# Nanobody substitutions at the surface of pyridoxamine 5'-phosphate oxidase

The target is pyridoxamine 5'-phosphate oxidase from Gammaproteobacteria, possibly a single domain of it.

Target sequence: MTASTKLKVSEKSQLDAEAITAYLHEALVPLRLAVVGSDGCPLVASHWFEFRHQKIYCVLHEDALVAKRLQATGCCGFEVAHESMPYRGVRGQADVALLDGDAVAQLRQLFARYGIREQSKLAQWLLGRGDEERLVCLTPRWITGWDYSQRMSDAR

Starting nanobody, numbered sequentially along the chain: QVQLQESGGGLVEAGGSLRLSCLGSGLISSLNVVGWFRQAPGKEREFVASIDINDGVLNYADSVKGRFTISRDNAKNTVYLQMSSLKPEDTAVYYCAGLTFLGREVWGQGTQVTVSS

Structure prediction before any mutation:
């Protein structure tokens, strides 16, 4: 049944599910993860991401503070947004799972998506630590999108 | 755009120490990862050490573990490579490199380290 895989688009969203899906497939800006720190204050980190099957996938090092906080809390906030005019983006909250899946395979897909040459010295170094990487899956609890293209165009 | 500039290379006797600096012209905090690579004459460029900028995770090549330490000073916008117990085999041009979150690679010009026996 396709109803169980629908994005949970907020009522205040300017974008519908189709537009949010298109944006997440095409956007190459990094995703911002917001997690609750151990002191209760949030922290934010940037990560490459891929959206597929209504979920967001990232690769994080298992020793990273963000990975530890995600394991502890099981949830996060997220945002994918353009940093220049016209301002567009999506944001939401997600349930988070750190999967035992093939993090190296996901990292190669991220390299291809973001235009990183897999054979470069930097890319090969990242692949070489693959046993220490975790596949992270965000399942949106709710998501909202915006596109200020008309307002930004008028302001020019 | 971030640009990277190495400094601190030179001639040092075996067993000595040297600290390399990698200074950014834009914020190093905008990079995903910063690392050191080296290239000896007639050899391929090889990984030495790295620091994940957001998460602070450190990695070292086996050949330098226990002798080299990578660190970062955000206030000075600089990544350091502290090299100790240097060997003639450590002689190389050392390069600082970074990878942006948009997939662009940034490389410095290199600094020569020569370890005499």
């Amino acid at each position: 049944m396709t109803a169980s895989t629908k994005l949970k688009v907020s009522e205040k969203s300017q974008l519908d599910a189709e537009a949010i899906t298109a944006y997440l497939h095409e956007a190459l800006v990094p995703l911002r993860l917001a997690v609750v720190g151990s002191d209760g204050c949030p922290l934010v980190a940037s990560h490459w991401f891929e959206f597929r099957h209504q979920k967001i996938y990232c690769v994080l090092h298992e020793d990273a503070l963000v990975a530890k906080r995600l394991q502890a809390t099981g949830c996060c906030g997220f945002e994918v947004a353009h940093e220049s005019m016209p301002y567009r983006g999506v944001r939401g909250q997600a349930d988070v799972a750190l999967l035992d899946g093939d993090a190296v395979a996901q990292l190669r897909q991220l390299f291809a998506r973001y235009g990183i040459r897999e054979q470069s010295k930097l890319a090969q170094w990242l692949l070489g630590r693959g046993d220490e990487e975790r596949l992270v899956c965000l399942t949106p609890r709710w998501i909202t999108g915006w596109d200020y293209s008309q307002r930004m165009s008028d302001a020019r | 755009q971030v640009q990277l500039q190495e400094s601190g290379g030179g001639l040092v006797e075996a067993g000595g120490s040297l600290r390399l600096s990698c200074l950014g012209s834009g914020l190093i905090s905008s990079l995903n990862v910063v690392g050191w690579f080296r290239q000896a004459p007639g050899k391929e460029r090889e990984f030495v050490a790295s620091i994940d900028i957001n998460d602070g995770v450190l990695n070292y090549a086996d050949s330098v573990k226990g002798r080299f330490t990578i660190s970062r000073d955000n206030a000075k916008n600089t990544v350091y490579l502290q090299m100790s117990s240097l060997k003639p085999e450590d002689t190389a041009v050392y390069y600082c490199a970074g990878l942006t979150f948009l997939g662009r690679e940034v490389w410095g010009q290199g600094t020569q380290v020569t370890v005499s026996s």

Every structure and binding outcome here is a computational prediction, and none comes from measurement.

## The CDR3 aromatic residue

The first candidate carries F101W, which is predicted to leave binding about where it is in the starting design. F101 packs against target P30 and S46, and its backbone hydrogen-bonds to target W48. Tryptophan keeps these interactions and extends the packing to H47 and W48. The site appears to accept a larger ring without rewarding it, and F101 stays.

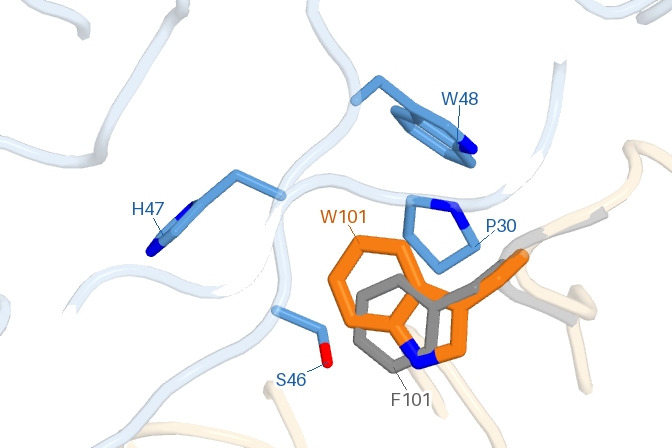
F101W beside target P30, S46, H47 and W48, with the old side chain in gray, the new one in orange and target residues in blue. Here and below, any dashes link polar atoms that lie close in one sampled model; the text goes by what most predictions agree on, which may be fewer bonds.

## CDR2 and the target's H61–V66 segment

The predicted outcome of D55E together with V57I is an improvement. D55 rests on target A64, whereas the longer glutamate also reaches V66 and hydrogen-bonds to the L65 backbone. Residue 57 keeps its contact with target H61 and exchanges A64 for D63. Elsewhere, binder R45 meets target K121, while binder N54 loses target A45 and S46, and binder A97 loses L122. This candidate cannot separate the two substitutions, and both are carried forward.

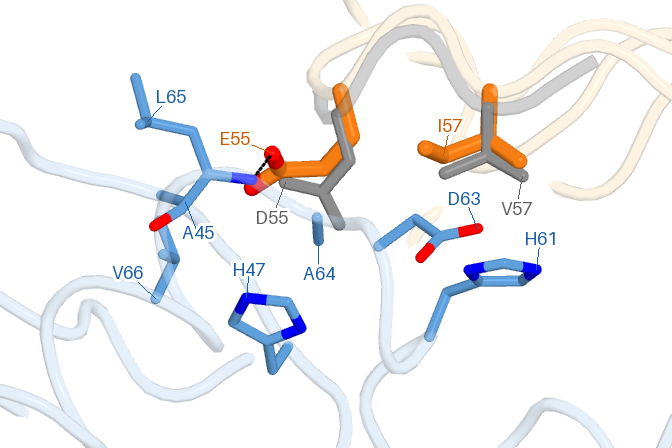
D55E and V57I with target H47, H61, D63, A64, L65 and V66.

Following the reversion I57V, the target is expected to be bound less well than by the best design so far. Valine returns from target D63 to A64, binder E55 loses its hydrogen bond to L65, and binder R45 leaves K121. Isoleucine therefore contributes in this background, perhaps because its extra carbon seats CDR2 more snugly.

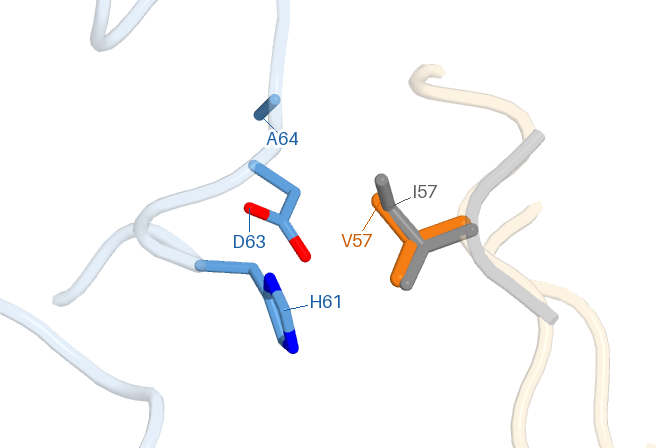
I57V with target H61, D63 and A64.

## CDR3 around target W48 and Y114

Computationally, the candidate carrying G103W binds far less favorably than the best design so far. G103 only grazes target W48, Y114 and I116, and with tryptophan the complex cannot be modelled with confidence. Sparse contact need not mean spare room: the loop may lie too close to the target for an indole ring.

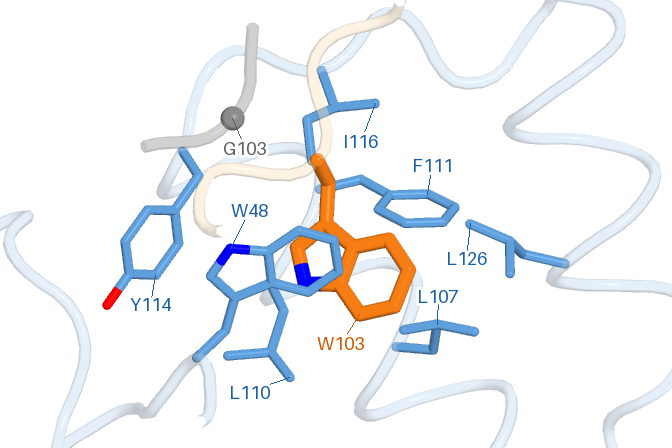
G103W laid onto the earlier design's pose, with target residues including W48, Y114 and I116.

Judged against the best design so far, L102F with E105M confers a large predicted loss of binding. L102 lightly brushes target L28, V29, P30, W48 and Y114, while E105 hydrogen-bonds to target S120 and packs against L122. No reliable binding geometry emerges for the pair. Added bulk at 102, removal of the carboxylate at 105, or both could be responsible.

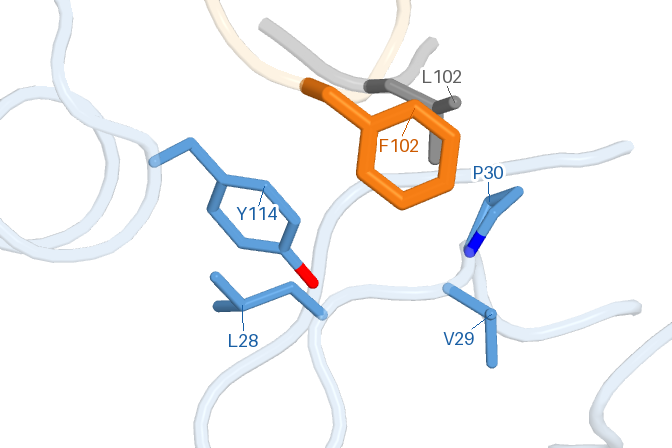
L102F with target L28, V29, P30 and Y114.

## Position 57 in CDR2

The computed outcome of I57L is a loss. Leucine retains the contacts with target H61 and D63 and adds A64. Binder N54 regains its hydrogen bond to the target S46 backbone, but binder N59 loses its bond to target R129. Because the two isomers are equal in size, the preference for isoleucine probably reflects shape.

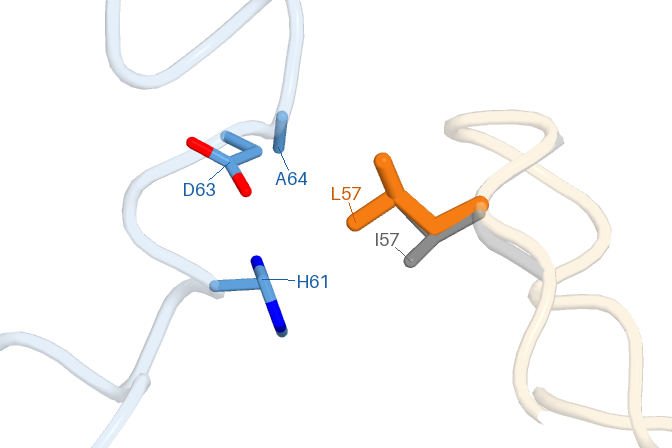
I57L with target H61, D63 and A64.

## CDR3 and CDR1 beside target W48

Following G103L, the target is predicted to be bound far less well than by the best design so far. Glycine's faint contacts with target W48, Y114 and I116 give way to a complex whose arrangement is uncertain. Leucine is considerably smaller than tryptophan, so the site may have little room for a side chain, or the loop may need glycine's backbone freedom.

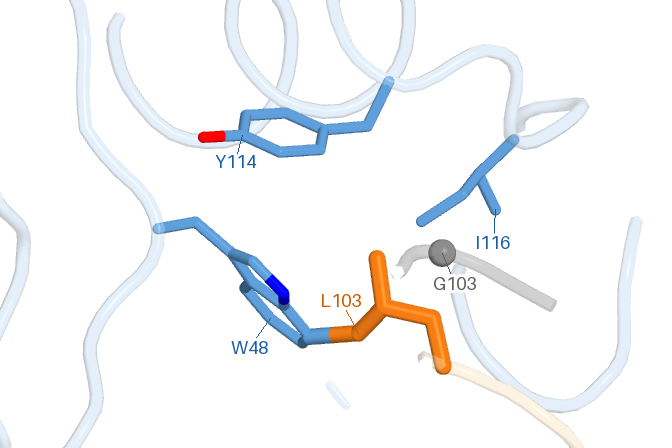
G103L with target W48, Y114 and I116.

Computationally, the candidate carrying N32K in CDR1 compares favorably with the best design so far. Both asparagine and lysine pack against target W48, and no new partner appears. Lysine's long aliphatic stem could suit the aromatic ring, but the contacts do not explain the gain. K32 is carried forward.

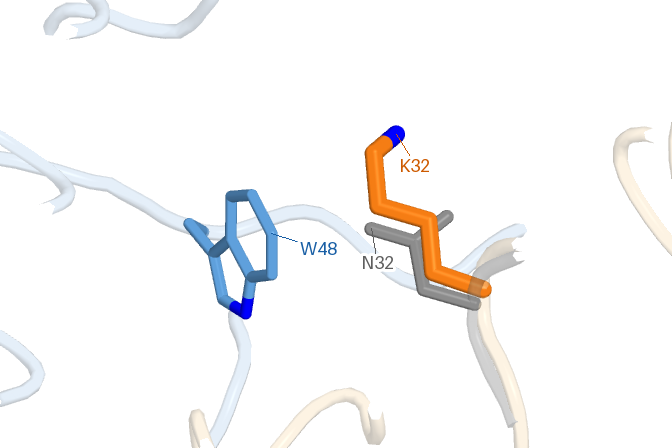
N32K beside target W48.

## The salt bridge to target R129

Judged against the best design so far, D52E in CDR2 confers diminished predicted binding. Glutamate preserves the salt bridge to target R129 and adds packing against it, but also brings its negative charge close to target E133. Binder N59 loses its hydrogen bond to R129. The shorter aspartate seems to reach the arginine without incurring that repulsion.

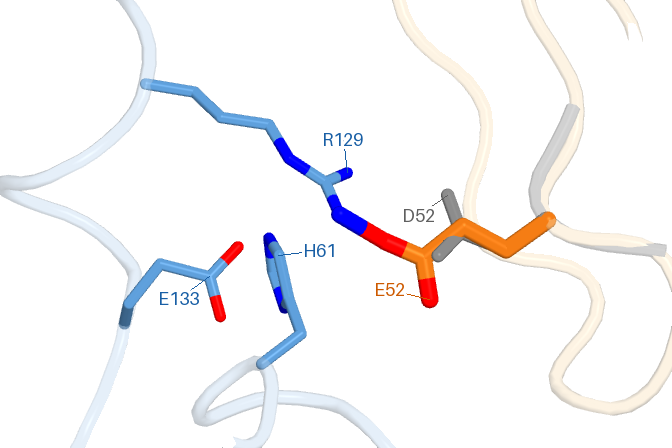
D52E with target H61, R129 and E133.

## The CDR3 backbone near target G115

For R104P, the predicted outcome is improved engagement of the target. R104 has no persistent target partner, and proline only skims target G115. The new packing comes from its neighbors: binder F101 meets target H47, and binder L102 settles against L28 and Y114. Proline restricts backbone motion and may hold CDR3 in a shape that fits the surface. P104 joins the best design so far.

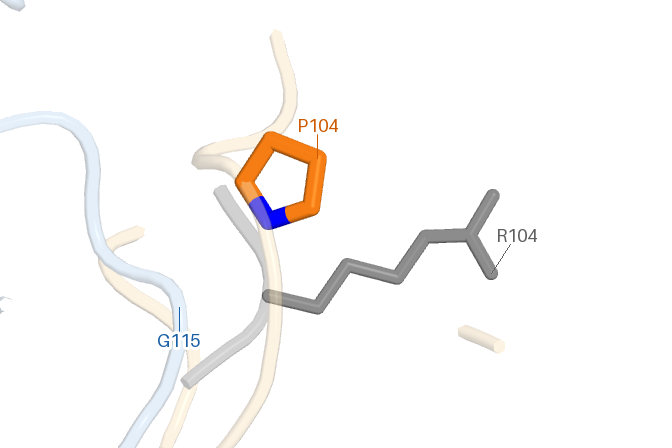
R104P beside target G115.

## CDR2 along target H61 and A64

Following I57T, binding is expected to be far weaker than with the best design so far. Threonine gives up the packing against target H61 and D63, leaving marginal contact with A64. Binder D52 also loses its salt bridge to R129, and binder E105 its packing on L122. Threonine shares isoleucine's beta branch but is smaller and polar. Taken with valine and leucine, it suggests that size, shape and nonpolar character all matter here.

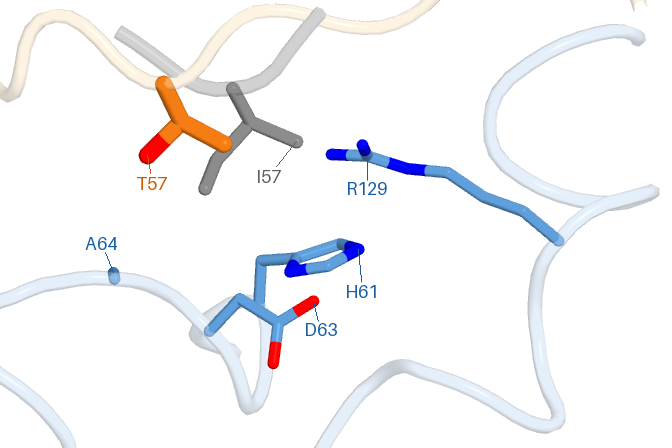
I57T with target H61, D63, A64 and R129.

Computationally, the reversion E55D binds less favorably than the best design so far, in which E55 now hydrogen-bonds to target H47 and packs against A64. Aspartate keeps only the A64 contact. Binder N54 regains target A45, but the links from binder E44 to K121 and binder N59 to R129 disappear. With charge unchanged, glutamate's advantage probably lies in its reach.

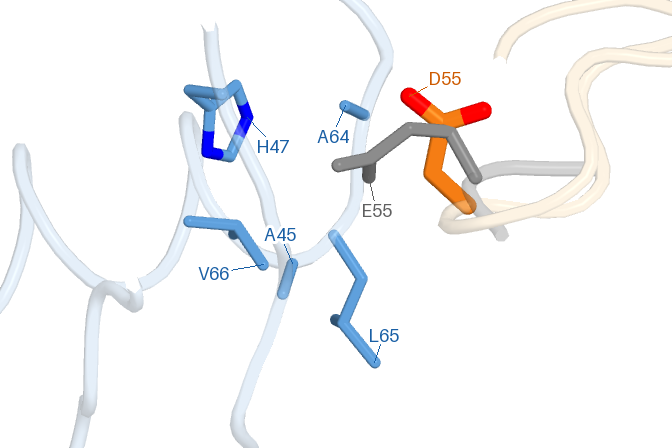
E55D with target A45, H47, A64, L65 and V66.

## Packing against target L28 and W125

Judged against the best design so far, L102I confers essentially no change in predicted binding. Isoleucine keeps target L28 but loses Y114, and the salt bridge from binder E44 to target K121 also lapses. This CDR3 position appears less sensitive to branching than position 57. L102 stays.

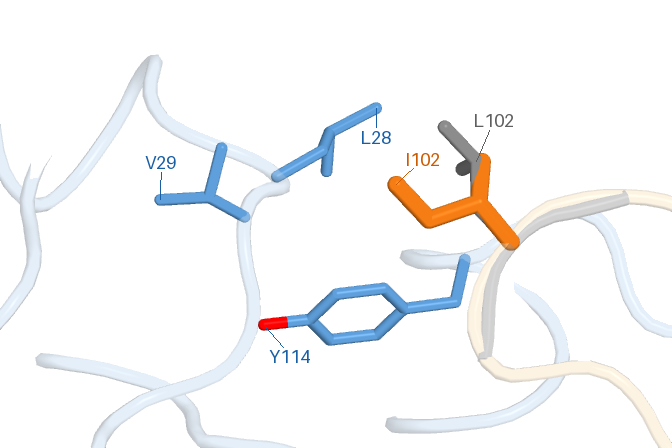
L102I with target L28, V29 and Y114.

The computed outcome of S50N in CDR2 is little or no change. Both small polar residues pack against target W125. Binder N54 gains contact with target A45, while binder N59 loses its hydrogen bond to R129, so losing that bond does not always carry a net cost. S50 stays.

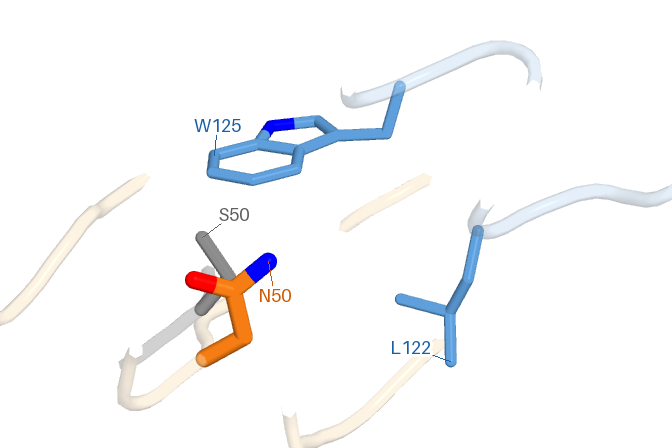
S50N with target L122 and W125.

## CDR3 from target Y114 to L122

Following G103K, the target is predicted to be bound far less well. In the best design so far, G103 forms a backbone-to-backbone hydrogen bond with target Y114, whereas lysine makes no lasting target contact. Binder L102 loses L28 and Y114, and binder E105 loses its bond to the K121 backbone, although binder L99 gains target L126. Aromatic, aliphatic and charged replacements all fare poorly, suggesting that glycine permits a close backbone approach that these side chains disrupt.

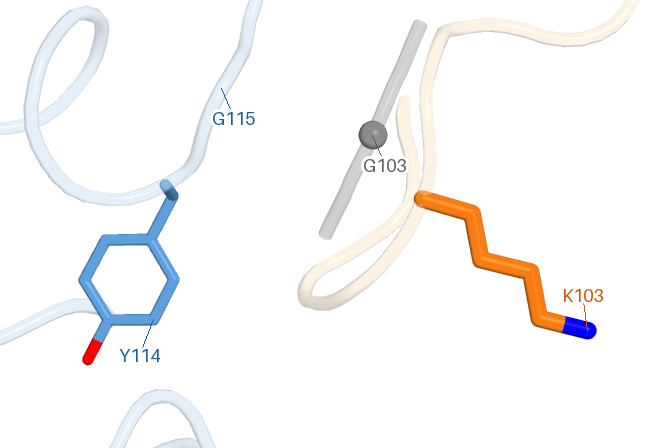
G103K with target Y114 and G115.

Computationally, the candidate carrying A97S compares unfavorably with the best design so far. Serine, like alanine, packs against target L122, but the surrounding contacts rearrange. Binder V33 gains target L122 and L126, and binder E105 gains a salt bridge to R117 while losing its bonds to the K121 and L122 backbone. Binder E44 loses its salt bridge to K121. A hydroxyl may be poorly suited to this nonpolar contact.

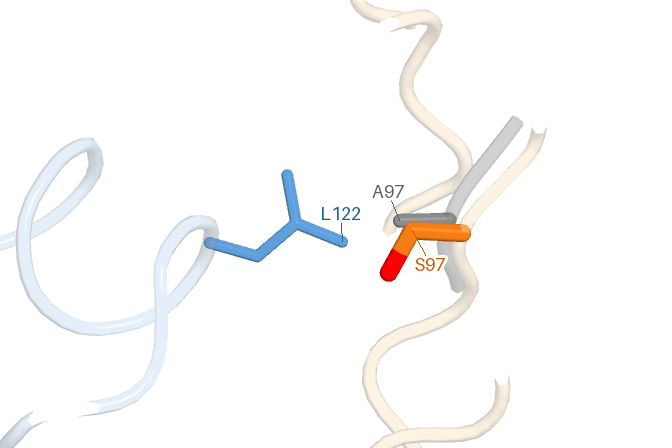
A97S beside target L122.

## CDR2 and CDR3 contacts with the target's K121–R129 face

Judged against the best design so far, D52E with L99N confers greatly diminished predicted binding. D52 pairs with target R129, and L99 packs against target W48 and L122, but the doubly substituted nanobody cannot be placed with confidence. D52E alone causes a smaller loss in an earlier background. A polar amide between two hydrophobic residues plausibly adds to it, although L99N is not tested alone.

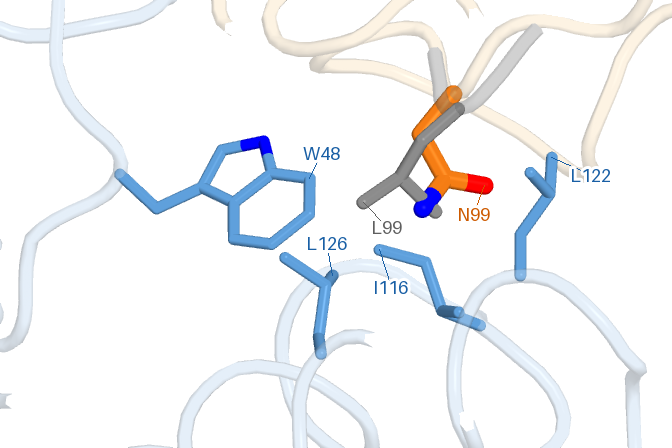
L99N with target W48, I116, L122 and L126.

The predicted outcome of E105Q is a large loss. Glutamine preserves the hydrogen bonds to target S120 and the L122 backbone, along with the packing on those residues. It loses the bond to the K121 backbone, and binder E44 loses its salt bridge to K121. These modest changes do not fully explain so large an effect. A carboxylate probably suits this site because it accepts hydrogen bonds through both oxygens and complements the partial positive charge at the start of a helix.

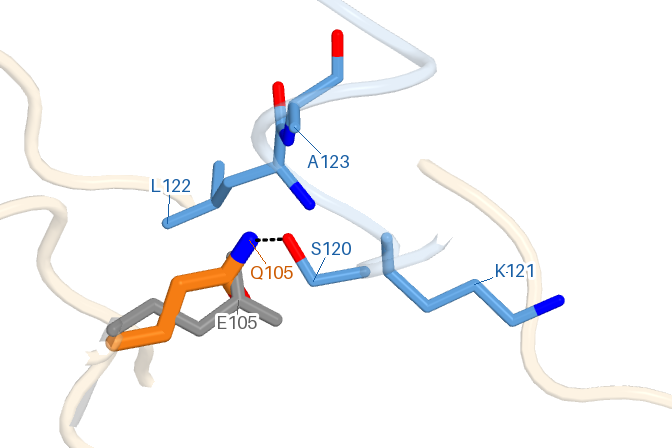
E105Q with target S120, K121, L122 and A123.

## What the predictions favor

The best design overall carries N32K, D55E, V57I and R104P. It is predicted to bind far better than the starting nanobody, with a confidently modelled interface.

Final sequence: QVQLQESGGGLVEAGGSLRLSCLGSGLISSLKVVGWFRQAPGKEREFVASIDINEGILNYADSVKGRFTISRDNAKNTVYLQMSSLKPEDTAVYYCAGLTFLGPEVWGQGTQVTVSS

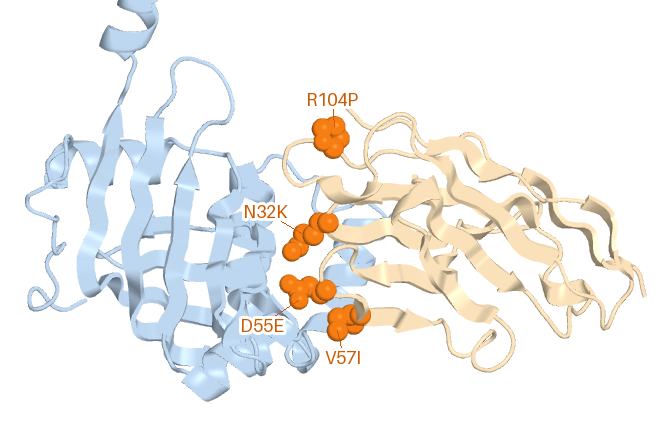
The whole final complex, with the target in pale blue, the binder in pale orange and side chains that differ from the start as orange spheres.

In CDR3, the predictions favor glycine at 103 for a backbone bond to target Y114, proline at 104, and glutamate at 105 against target S120–L122. Nonpolar A97 and L99 cover target L122, with L99 also meeting W48, where lysine is preferred to asparagine at CDR1 position 32. Position 101 accepts phenylalanine or tryptophan beside target P30 and S46, and position 102 accepts leucine or isoleucine beside L28.

In CDR2, they favor a short acid at 52 for target R129, a longer acid at 55 for H47 and A64, and isoleucine at 57 for H61 and D63. Serine or asparagine serves at 50, packing against target W125 alongside binder N59 and F47. Framework residues F37, E44 and W107 engage target K121 in the final model, though none is varied.

The substitutions to avoid most are bulky residues at 103, a neutral amide at 105 and a small polar residue at 57. Lengthening the acid at 52, shortening it at 55, placing valine or leucine at 57 and adding a hydroxyl at 97 carry smaller predicted costs. Overall, the predictions favor close backbone fit and well-matched side-chain length and charge over added bulk.